Student: A phenylalanine sits in a proline-rich loop near the C-terminus of our target, the ribonuclease VapC19. The binder is an antibody Fv.

The target sequence is: MKLIDTTIAVDHLRGEPAAAVLLAELINNGEEIAASELVRFELLAGVRESELAALEAFFSAVVWTLVTEDIARIGGRLARRYRSSHRGIDDVDYLIAATAIVVDADLLTTNVRHFPMFPDLQPPY

The starting design is: VH: QVQLVQSGAEVKKPGSSVKVSCKASGYTFTDYLISWVRQAPGQGLEWIGGIIPRDGGTNYNAKFQGRVTITVDKSTTTAYMELSSLRSEDTAVYFCARSSIFIGFSRLDVWGQGTTVTVSS VL: DIQMTQSPSSLSASVGDRVTITCKASQSIDIALAWYQQKPGKAPKFLIYAADRLGSGVPDRFSGSGSGTDFTLTISSLQPEDFATYFCQQTGEGVRTFGQGTKLEIK

Here is the predicted structure of the unmutated complex.
């Protein structure tokens, strides 16, 4: 199972070739593509009317994860540990990190600097 | 099918160097960092360092800084650990192990079989 | 470097016993802790990630707990194949230090 964040989703929807190759390879290998419902929120908040149909088609291909109590507790601890030393990290990023831990998924993001709790994390492209 | 296969046992004299190889197969080599861990006879595990094959970025235990060099050859999917200025206390089994570069916390999920290095006069 | 201290250094127990091994970090590592099992003459085997997340194929008699500086590994009903040495490891930033190990002997 691979957990994507908003950066991977946006790159795909905007036609970035590397995102398309990544997602196609995951599908061809039988990997589930998962995302937090917080990513759904962010994508809907930023979508243009002309993009909505493509966005909804994309949603149908993703396994969506809920923000559970366990995720909220871990995300809150991560935020408390890192927010003073790492300014500019959103609460959503902490909750996405917590989701990756709880569901034991590889995290795919191009914005690795927002995940200081994951020191070995690399972008997929 | 995922394997890490290490080079054979080495007997070395004090002051010399050893280079241990770790051949990876059955997975996308550039998606995993390689860590090196040693174990002296009857002792615990000691993390030496690691390398990210995509950019060659290394991280070393300060105990070994200046004596250890970790490298990769992406074309042969092989990692190397070279330890110089060998001492008798460097006698140990040396392991390579992998962790996904997409995982949050390091998880050494596959290990090589180990390479015994004996340093004696 | 973050020092990882395990206790006890060794213990003996009978099949069916509940066993607890502790690991203490010299400073907070939050949940960045892994557990490994090593049988004699073998490479270590991954057991637990992020303090309490069981690895794939690890029997559910193994469990982990803790956060911050104090962590435990528990085997709820000891089996003959659980004879091994157990290591904790700091998996956060910096040097990924191991604990010194706990040797579990089965009576």
């Amino acid at each position: 199972m691979k957990l994507i964040d908003t950066t991977i989703a946006v790159d795909h929807l905007r036609g970035e070739p590397a995102a398309a190759v990544l997602l196609a390879e995951l599908i061809n290998n039988g990997e589930e593509i998962a995302a937090s419902e917080l990513v759904r929120f962010e994508l809907l908040a930023g979508v243009r009317e002309s993009e909505l149909a493509a966005l909804e088609a994309f949603f149908s291909a993703v396994v969506w994860t809920l923000v559970t109590e366990d995720i909220a507790r871990i995300g809150g601890r991560l935020a408390r540990r890192y927010r003073s030393s790492h300014r500019g990290i959103d609460d959503v990023d902490y909750l996405i990190a917590a989701t990756a831990i709880v569901v034991d998924a590889d995290l795919l993001t191009t914005n690795v600097r927002h995940f200081p709790m994951f020191p070995d994390l690399q972008p997929p492209y | 099918q995922v394997q890490l296969v290490q080079s054979g046992a080495e007997v070395k004299k004090p002051g010399s160097s050893v280079k241990v190889s770790c051949k990876a197969s059955g997975y996308t080599f550039t998606d995993y960092l390689i860590s090196w861990v040693r174990q002296a006879p009857g002792q615990g595990l000691e993390w030496i360092g690691g390398i990210i094959p995509r950019d060659g970025g290394t991280n070393y235990n300060a105990k070994f800084q200046g004596r250890v060099t970790i490298t990769v050859d992406k074309s042969t999917t092989t990692a190397y650990m070279e330890l110089s200025s060998l001492r008798s206390e460097d006698t140990a089994v040396y392991f390579c192990a992998r962790s996904s570069i997409f995982i949050g916390f390091s998880r050494l999920d596959v290990w090589g079989q180990g390479t015994t290095v004996t340093v004696s006069s | 470097d973050i020092q990882m201290t395990q206790s006890p250094s060794s213990l003996s127990a009978s099949v069916g016993d509940r066993v607890t091994i502790t690991c203490k970090a010299s400073q907070s590592i939050d949940i960045a802790l892994a557990w490994y099992q090593q049988k004699p003459g073998k490479a270590p085997k991954f057991l637990i990630y992020a303090a309490d997340r069981l690895g794939s194929g690890v029997p559910d008699r193994f469990s982990g707990s803790g956060s911050g500086t104090d962590f435990t590994l528990t085997i709820s009903s000891l089996q003959p194949e659980d004879f091994a040495t157990y290591f904790c490891q700091q998996t956060g930033e910096g040097v990924r230090t191991f604990g010194q190990g706990t040797k579990l002997e089965i009576k």

How should I read the variants?

Tutor: All structures and effects on binding come from a computer model, and none is measured. Each variant is compared with the baseline, the best design so far. Numbering runs sequentially along each chain rather than following an antibody scheme.

Student: Is predicted binding better after heavy-chain F102->I, in CDR-H3, or not?

Tutor: The starting design has no reliable pose, so the phenylalanine's partners are unknown. Predicted binding is worse. Isoleucine keeps the hydrophobicity but gives up the flat ring, so shape may matter here.

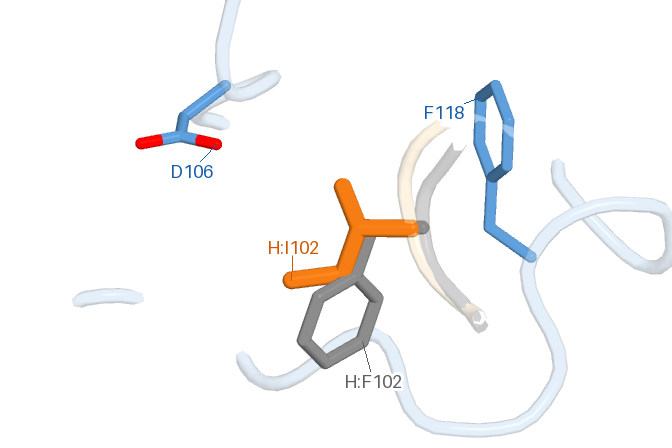
Heavy-chain F102->I near target D106 and F118, with the old binder laid onto the new pose, the old side chain gray, the new one orange and target residues blue. Dashes in these pictures mark polar contacts in a single prediction; the description keeps to bonds found in a majority of the models.

Student: How does heavy-chain R54->L, in CDR-H2, change binding?

Tutor: It erodes predicted binding. Leucine removes a positive charge and several hydrogen-bond donors, which could be the cost, though neither version is placed well enough to tell.

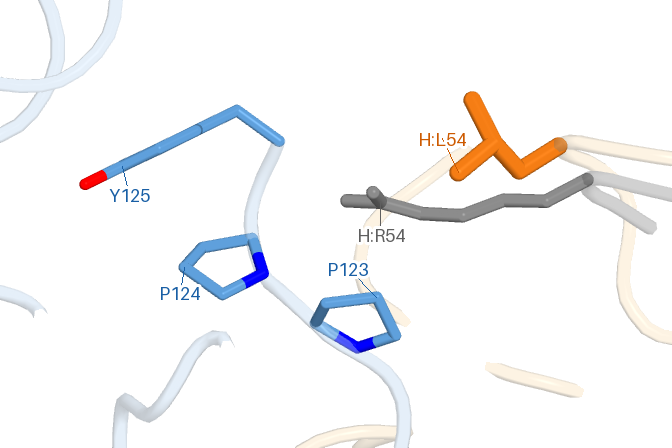
Heavy-chain R54->L with target P123, P124 and Y125.

Student: Give me a call on heavy-chain G104->R, in CDR-H3: keep, cut, or indifferent?

Tutor: Cut; modelled binding worsens. The pose stays uncertain. Glycine needs little room and permits unusual backbone angles, so a long, charged side chain may crowd or reshape the loop.

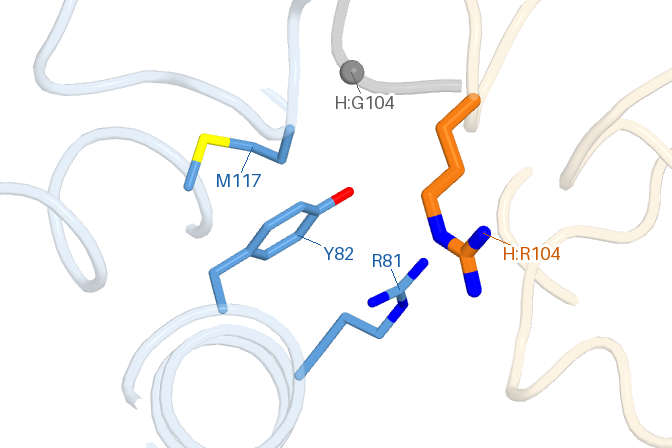
Heavy-chain G104->R with target R81, Y82 and M117, the old binder laid onto the new pose.

Student: Is the light-chain R53->K variant, in CDR-L2, expected to bind more tightly than the baseline?

Tutor: No, less tightly, by the prediction. Both residues are positive, so arginine's broad guanidinium group may offer something beyond charge. There are no dependable contacts to check that against.

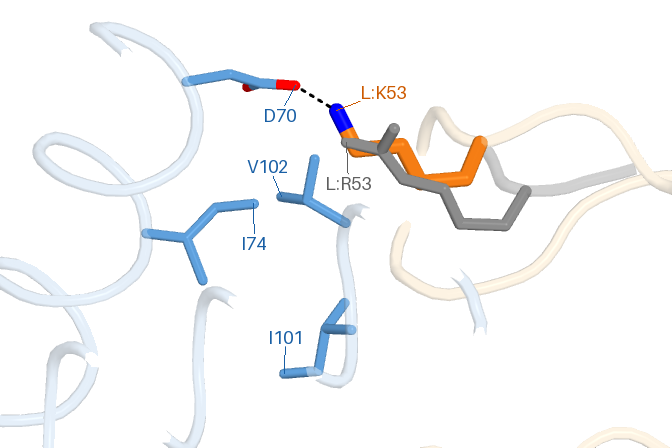
Light-chain R53->K with target D70, I74, I101 and V102.

Student: With light-chain D30->M, in CDR-L1, is computed binding increased, decreased, or unchanged?

Tutor: Decreased. A short acid becomes a flexible hydrophobic residue, perhaps giving up a charge attraction, but the placement is too doubtful to show one.

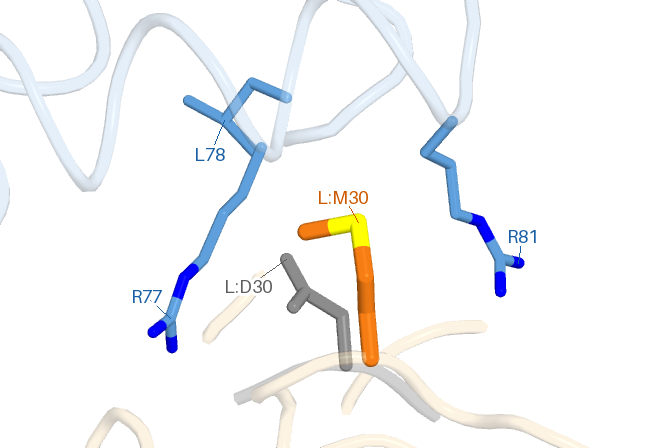
Light-chain D30->M with target R77, L78 and R81.

Student: Is heavy-chain I101->P, in CDR-H3, an upgrade?

Tutor: No, a predicted downgrade, again without a settled pose. Proline restricts the backbone and lacks an amide hydrogen to donate, and either property could hinder this loop.

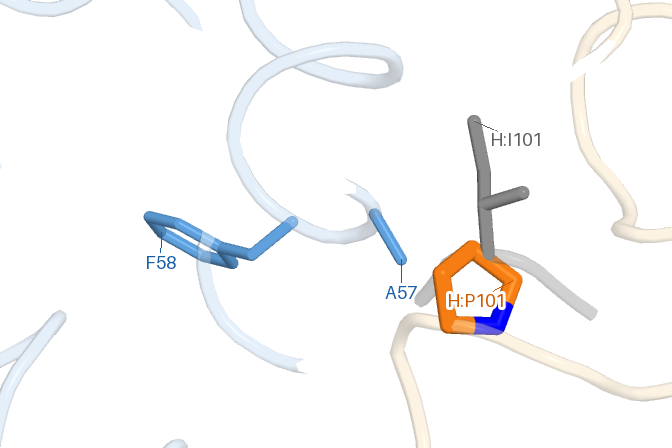
Heavy-chain I101->P with target A57 and F58, the old binder laid onto the new pose.

Student: Does binding improve after heavy-chain F105->L, in the same loop?

Tutor: No, it is predicted to be worse. Leucine is smaller and not aromatic, so it may cover less surface. That inference rests on chemistry alone, since the docking remains unclear.

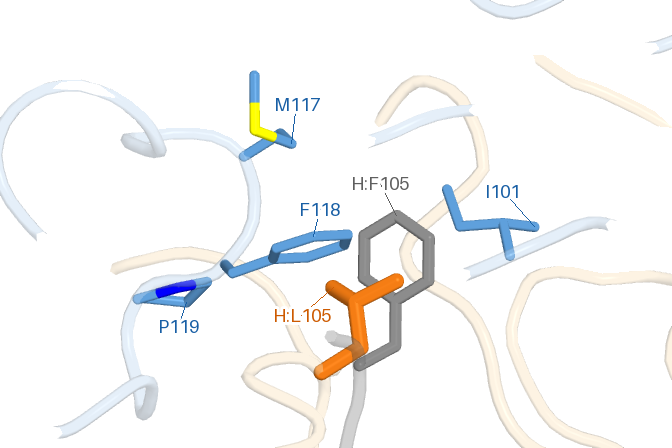
Heavy-chain F105->L with target I101, M117, F118 and P119.

Student: Briefly, what does light-chain S28->Y, in CDR-L1, do to binding?

Tutor: It weakens modelled binding. Tyrosine keeps a hydroxyl but adds a bulky ring, which may be hard to accommodate. No trustworthy contacts explain the result.

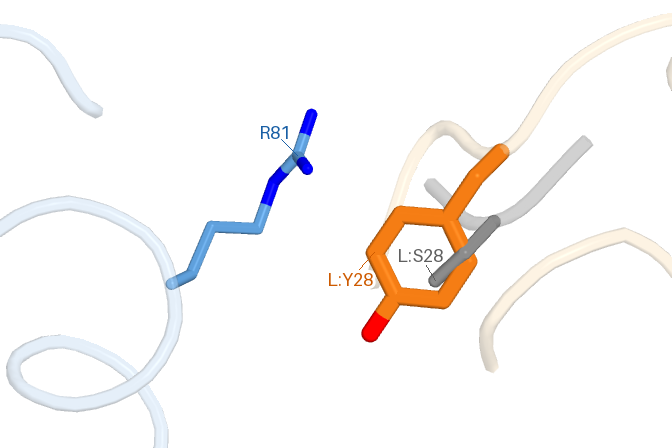
Light-chain S28->Y with target R81.

Student: Keep, cut, or indifferent on heavy-chain L33->D, in CDR-H1?

Tutor: Cut; expected binding worsens. Aspartate is much costlier to shield from water than leucine, although the unsettled pose leaves open whether this position is buried.

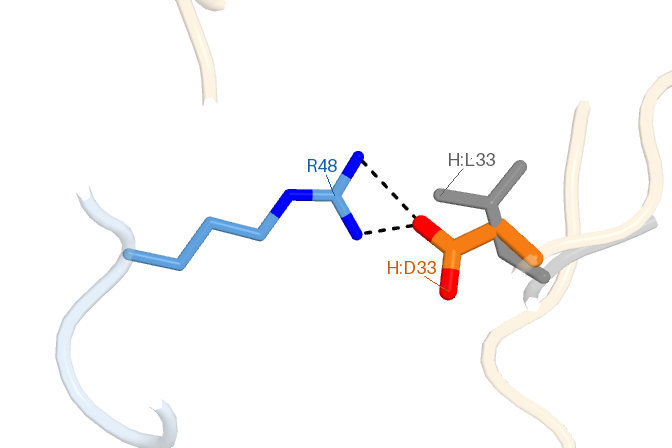
Heavy-chain L33->D with target R48, the old binder laid onto the new pose.

Student: Does the heavy-chain S100->G variant, in CDR-H3, hold the target more tightly than the baseline?

Tutor: No, it is predicted to bind less tightly, so the starting design remains the baseline. The contacts are unresolved, but losing a hydroxyl or loosening the loop could be responsible.

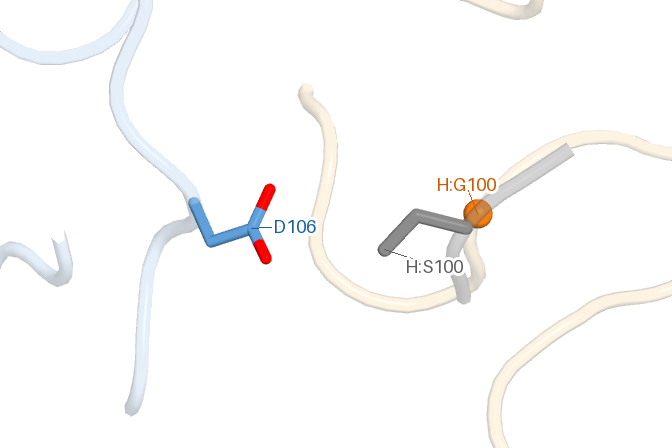
Heavy-chain S100->G with target D106.

Student: How would you classify the effect of heavy-chain F102->Y, in CDR-H3?

Tutor: The phenylalanine has no assignable contacts. With tyrosine, predicted binding is greatly increased, and this variant becomes the baseline. The complex now has a credible pose: heavy-chain Y102 rests against target D106, L108, Q122 and P124, and its backbone hydrogen-bonds to the backbone of target L107.

The substitution adds only a hydroxyl, which has no identified hydrogen-bond partner, so the contacts don't fully explain the size of the gain. Since isoleucine fares worse than phenylalanine, I infer that this partly polar, partly hydrophobic patch suits a ring with a polar tip.

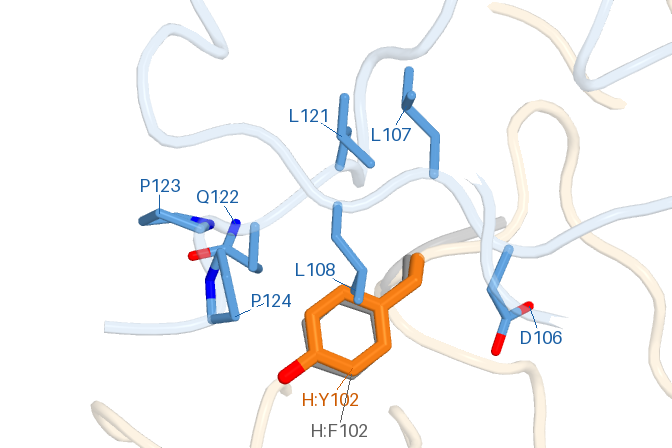
Heavy-chain F102->Y with target D106, L107, L108 and L121 through P124.

Student: Is heavy-chain G104->E an upgrade on that baseline?

Tutor: This CDR-H3 glycine only grazes target F118 and P119. Glutamate is a large predicted downgrade, and the model can no longer place the antibody reliably. Arginine also fares poorly here, on the earlier baseline. With both charges disfavored, the likelier problem is side-chain bulk or lost backbone freedom. Glycine stays.

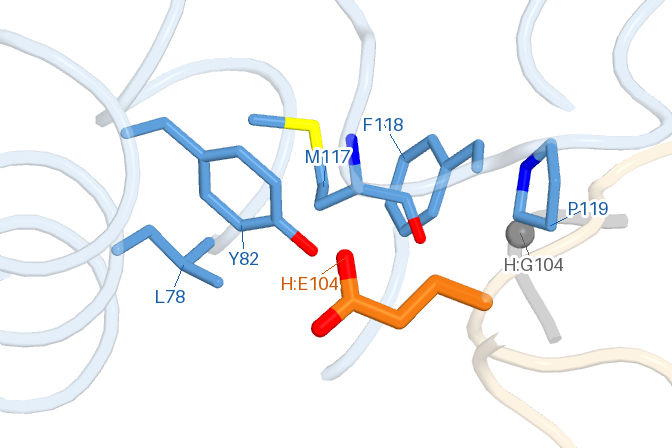
Heavy-chain G104->E with target L78, Y82, M117, F118 and P119, the variant laid onto the earlier design's pose.

Student: Is binding better after heavy-chain I103->R, next door in CDR-H3, or not?

Tutor: The isoleucine makes only glancing contact with target D104, A105 and D106. Predicted binding is far better with arginine, which joins the baseline. Heavy-chain R103 forms salt bridges with target D104 and D106, and also lies against the former and hydrogen-bonds to its backbone. A positive side chain probably satisfies an acidic patch that isoleucine cannot use.

Elsewhere, light-chain R53 gains contact with target I101 as light-chain I31 loses it, and heavy-chain L33 no longer rests on target D120.

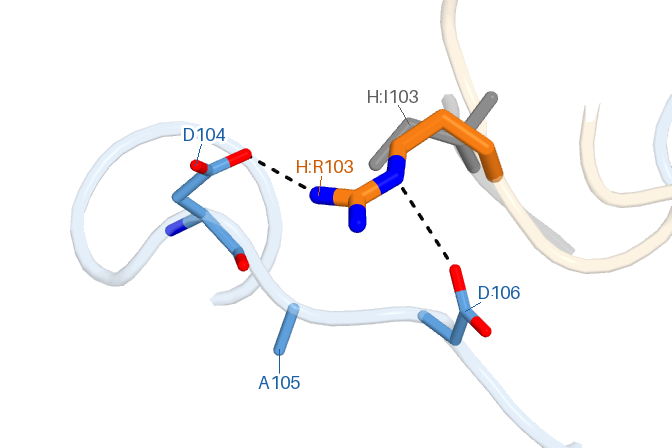
Heavy-chain I103->R with target D104, A105 and D106.

Student: Explain how light-chain A50->F, in CDR-L2, changes binding.

Tutor: The alanine just brushes target I101. The substitution erodes computed binding, so alanine stays. The new ring presses against target I101 and F118, but heavy-chain F105 loses its packing with those same residues, and light-chain R53 loses target V102.

There are gains too: heavy-chain F105 makes a backbone hydrogen bond with target P119, and heavy-chain R103 settles against target D106. Apparently they don't compensate for one ring displacing another from an already occupied patch.

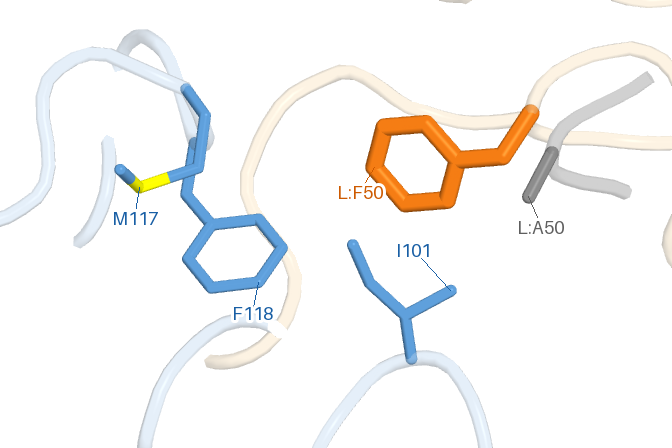
Light-chain A50->F with target I101, M117 and F118.

Student: What is your call on light-chain G92->D, in CDR-L3?

Tutor: The glycine scarcely reaches target P119. Keep the substitution; predicted binding improves. The aspartate forms a salt bridge with target R81, and light-chain D30 gains packing against target R77. Both arginines lie on a helix, so the added acid probably helps by complementing that positive surface.

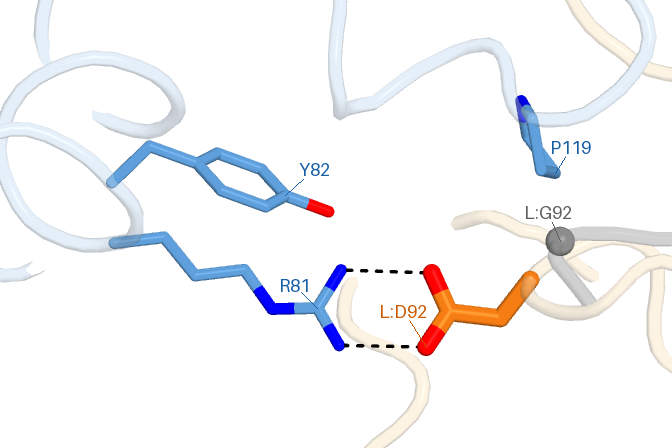
Light-chain G92->D with target R81, Y82 and P119.

Student: Which design ranks best overall?

Tutor: The one carrying heavy-chain F102->Y, heavy-chain I103->R and light-chain G92->D. Its predicted binding is far better than the starting design's, and its interface is modelled with confidence.

Its sequence is: VH: QVQLVQSGAEVKKPGSSVKVSCKASGYTFTDYLISWVRQAPGQGLEWIGGIIPRDGGTNYNAKFQGRVTITVDKSTTTAYMELSSLRSEDTAVYFCARSSIYRGFSRLDVWGQGTTVTVSS VL: DIQMTQSPSSLSASVGDRVTITCKASQSIDIALAWYQQKPGKAPKFLIYAADRLGSGVPDRFSGSGSGTDFTLTISSLQPEDFATYFCQQTDEGVRTFGQGTKLEIK

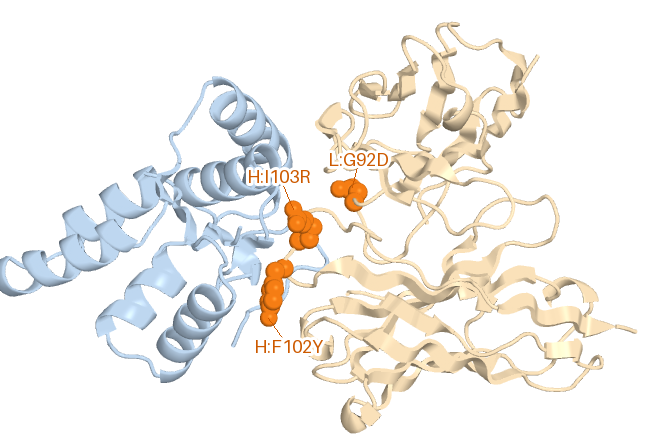
The whole final complex, with the target pale blue, the binder pale orange and side chains that differ from the start as orange spheres.

Student: So what does this target want from a binder?

Tutor: The predictions favor a CDR-H3 that combines aromatic packing with backbone hydrogen bonds. Heavy-chain Y102 meets the target's strand and C-terminal loop, while heavy-chain F105 covers target I101 and F118. Heavy-chain I101 pairs its backbone with that of target Q122, which may explain why proline is disfavored there.

They also favor matched charges. Target D104 and D106 suit arginine at heavy-chain 103, supported by heavy-chain R107 and light-chain Y49 at the former and heavy-chain S100 at the latter. Target R77 and R81 suit acids, supplied by light-chain D30 and D92. Light-chain R53 and R96 pair with target D70 and D120, respectively, and heavy-chain R54 hydrogen-bonds to the backbone of target P123.

The predictions argue against removing the polar groups at heavy-chain 54 and 100 or light-chain 30, shortening the arginine at light-chain 53 to lysine, putting an acid at heavy-chain 33, or trading the CDR-H3 rings for aliphatic side chains. They favor keeping heavy-chain G104 and light-chain S28 and A50 small, since the bulkier replacements at all three rank lower.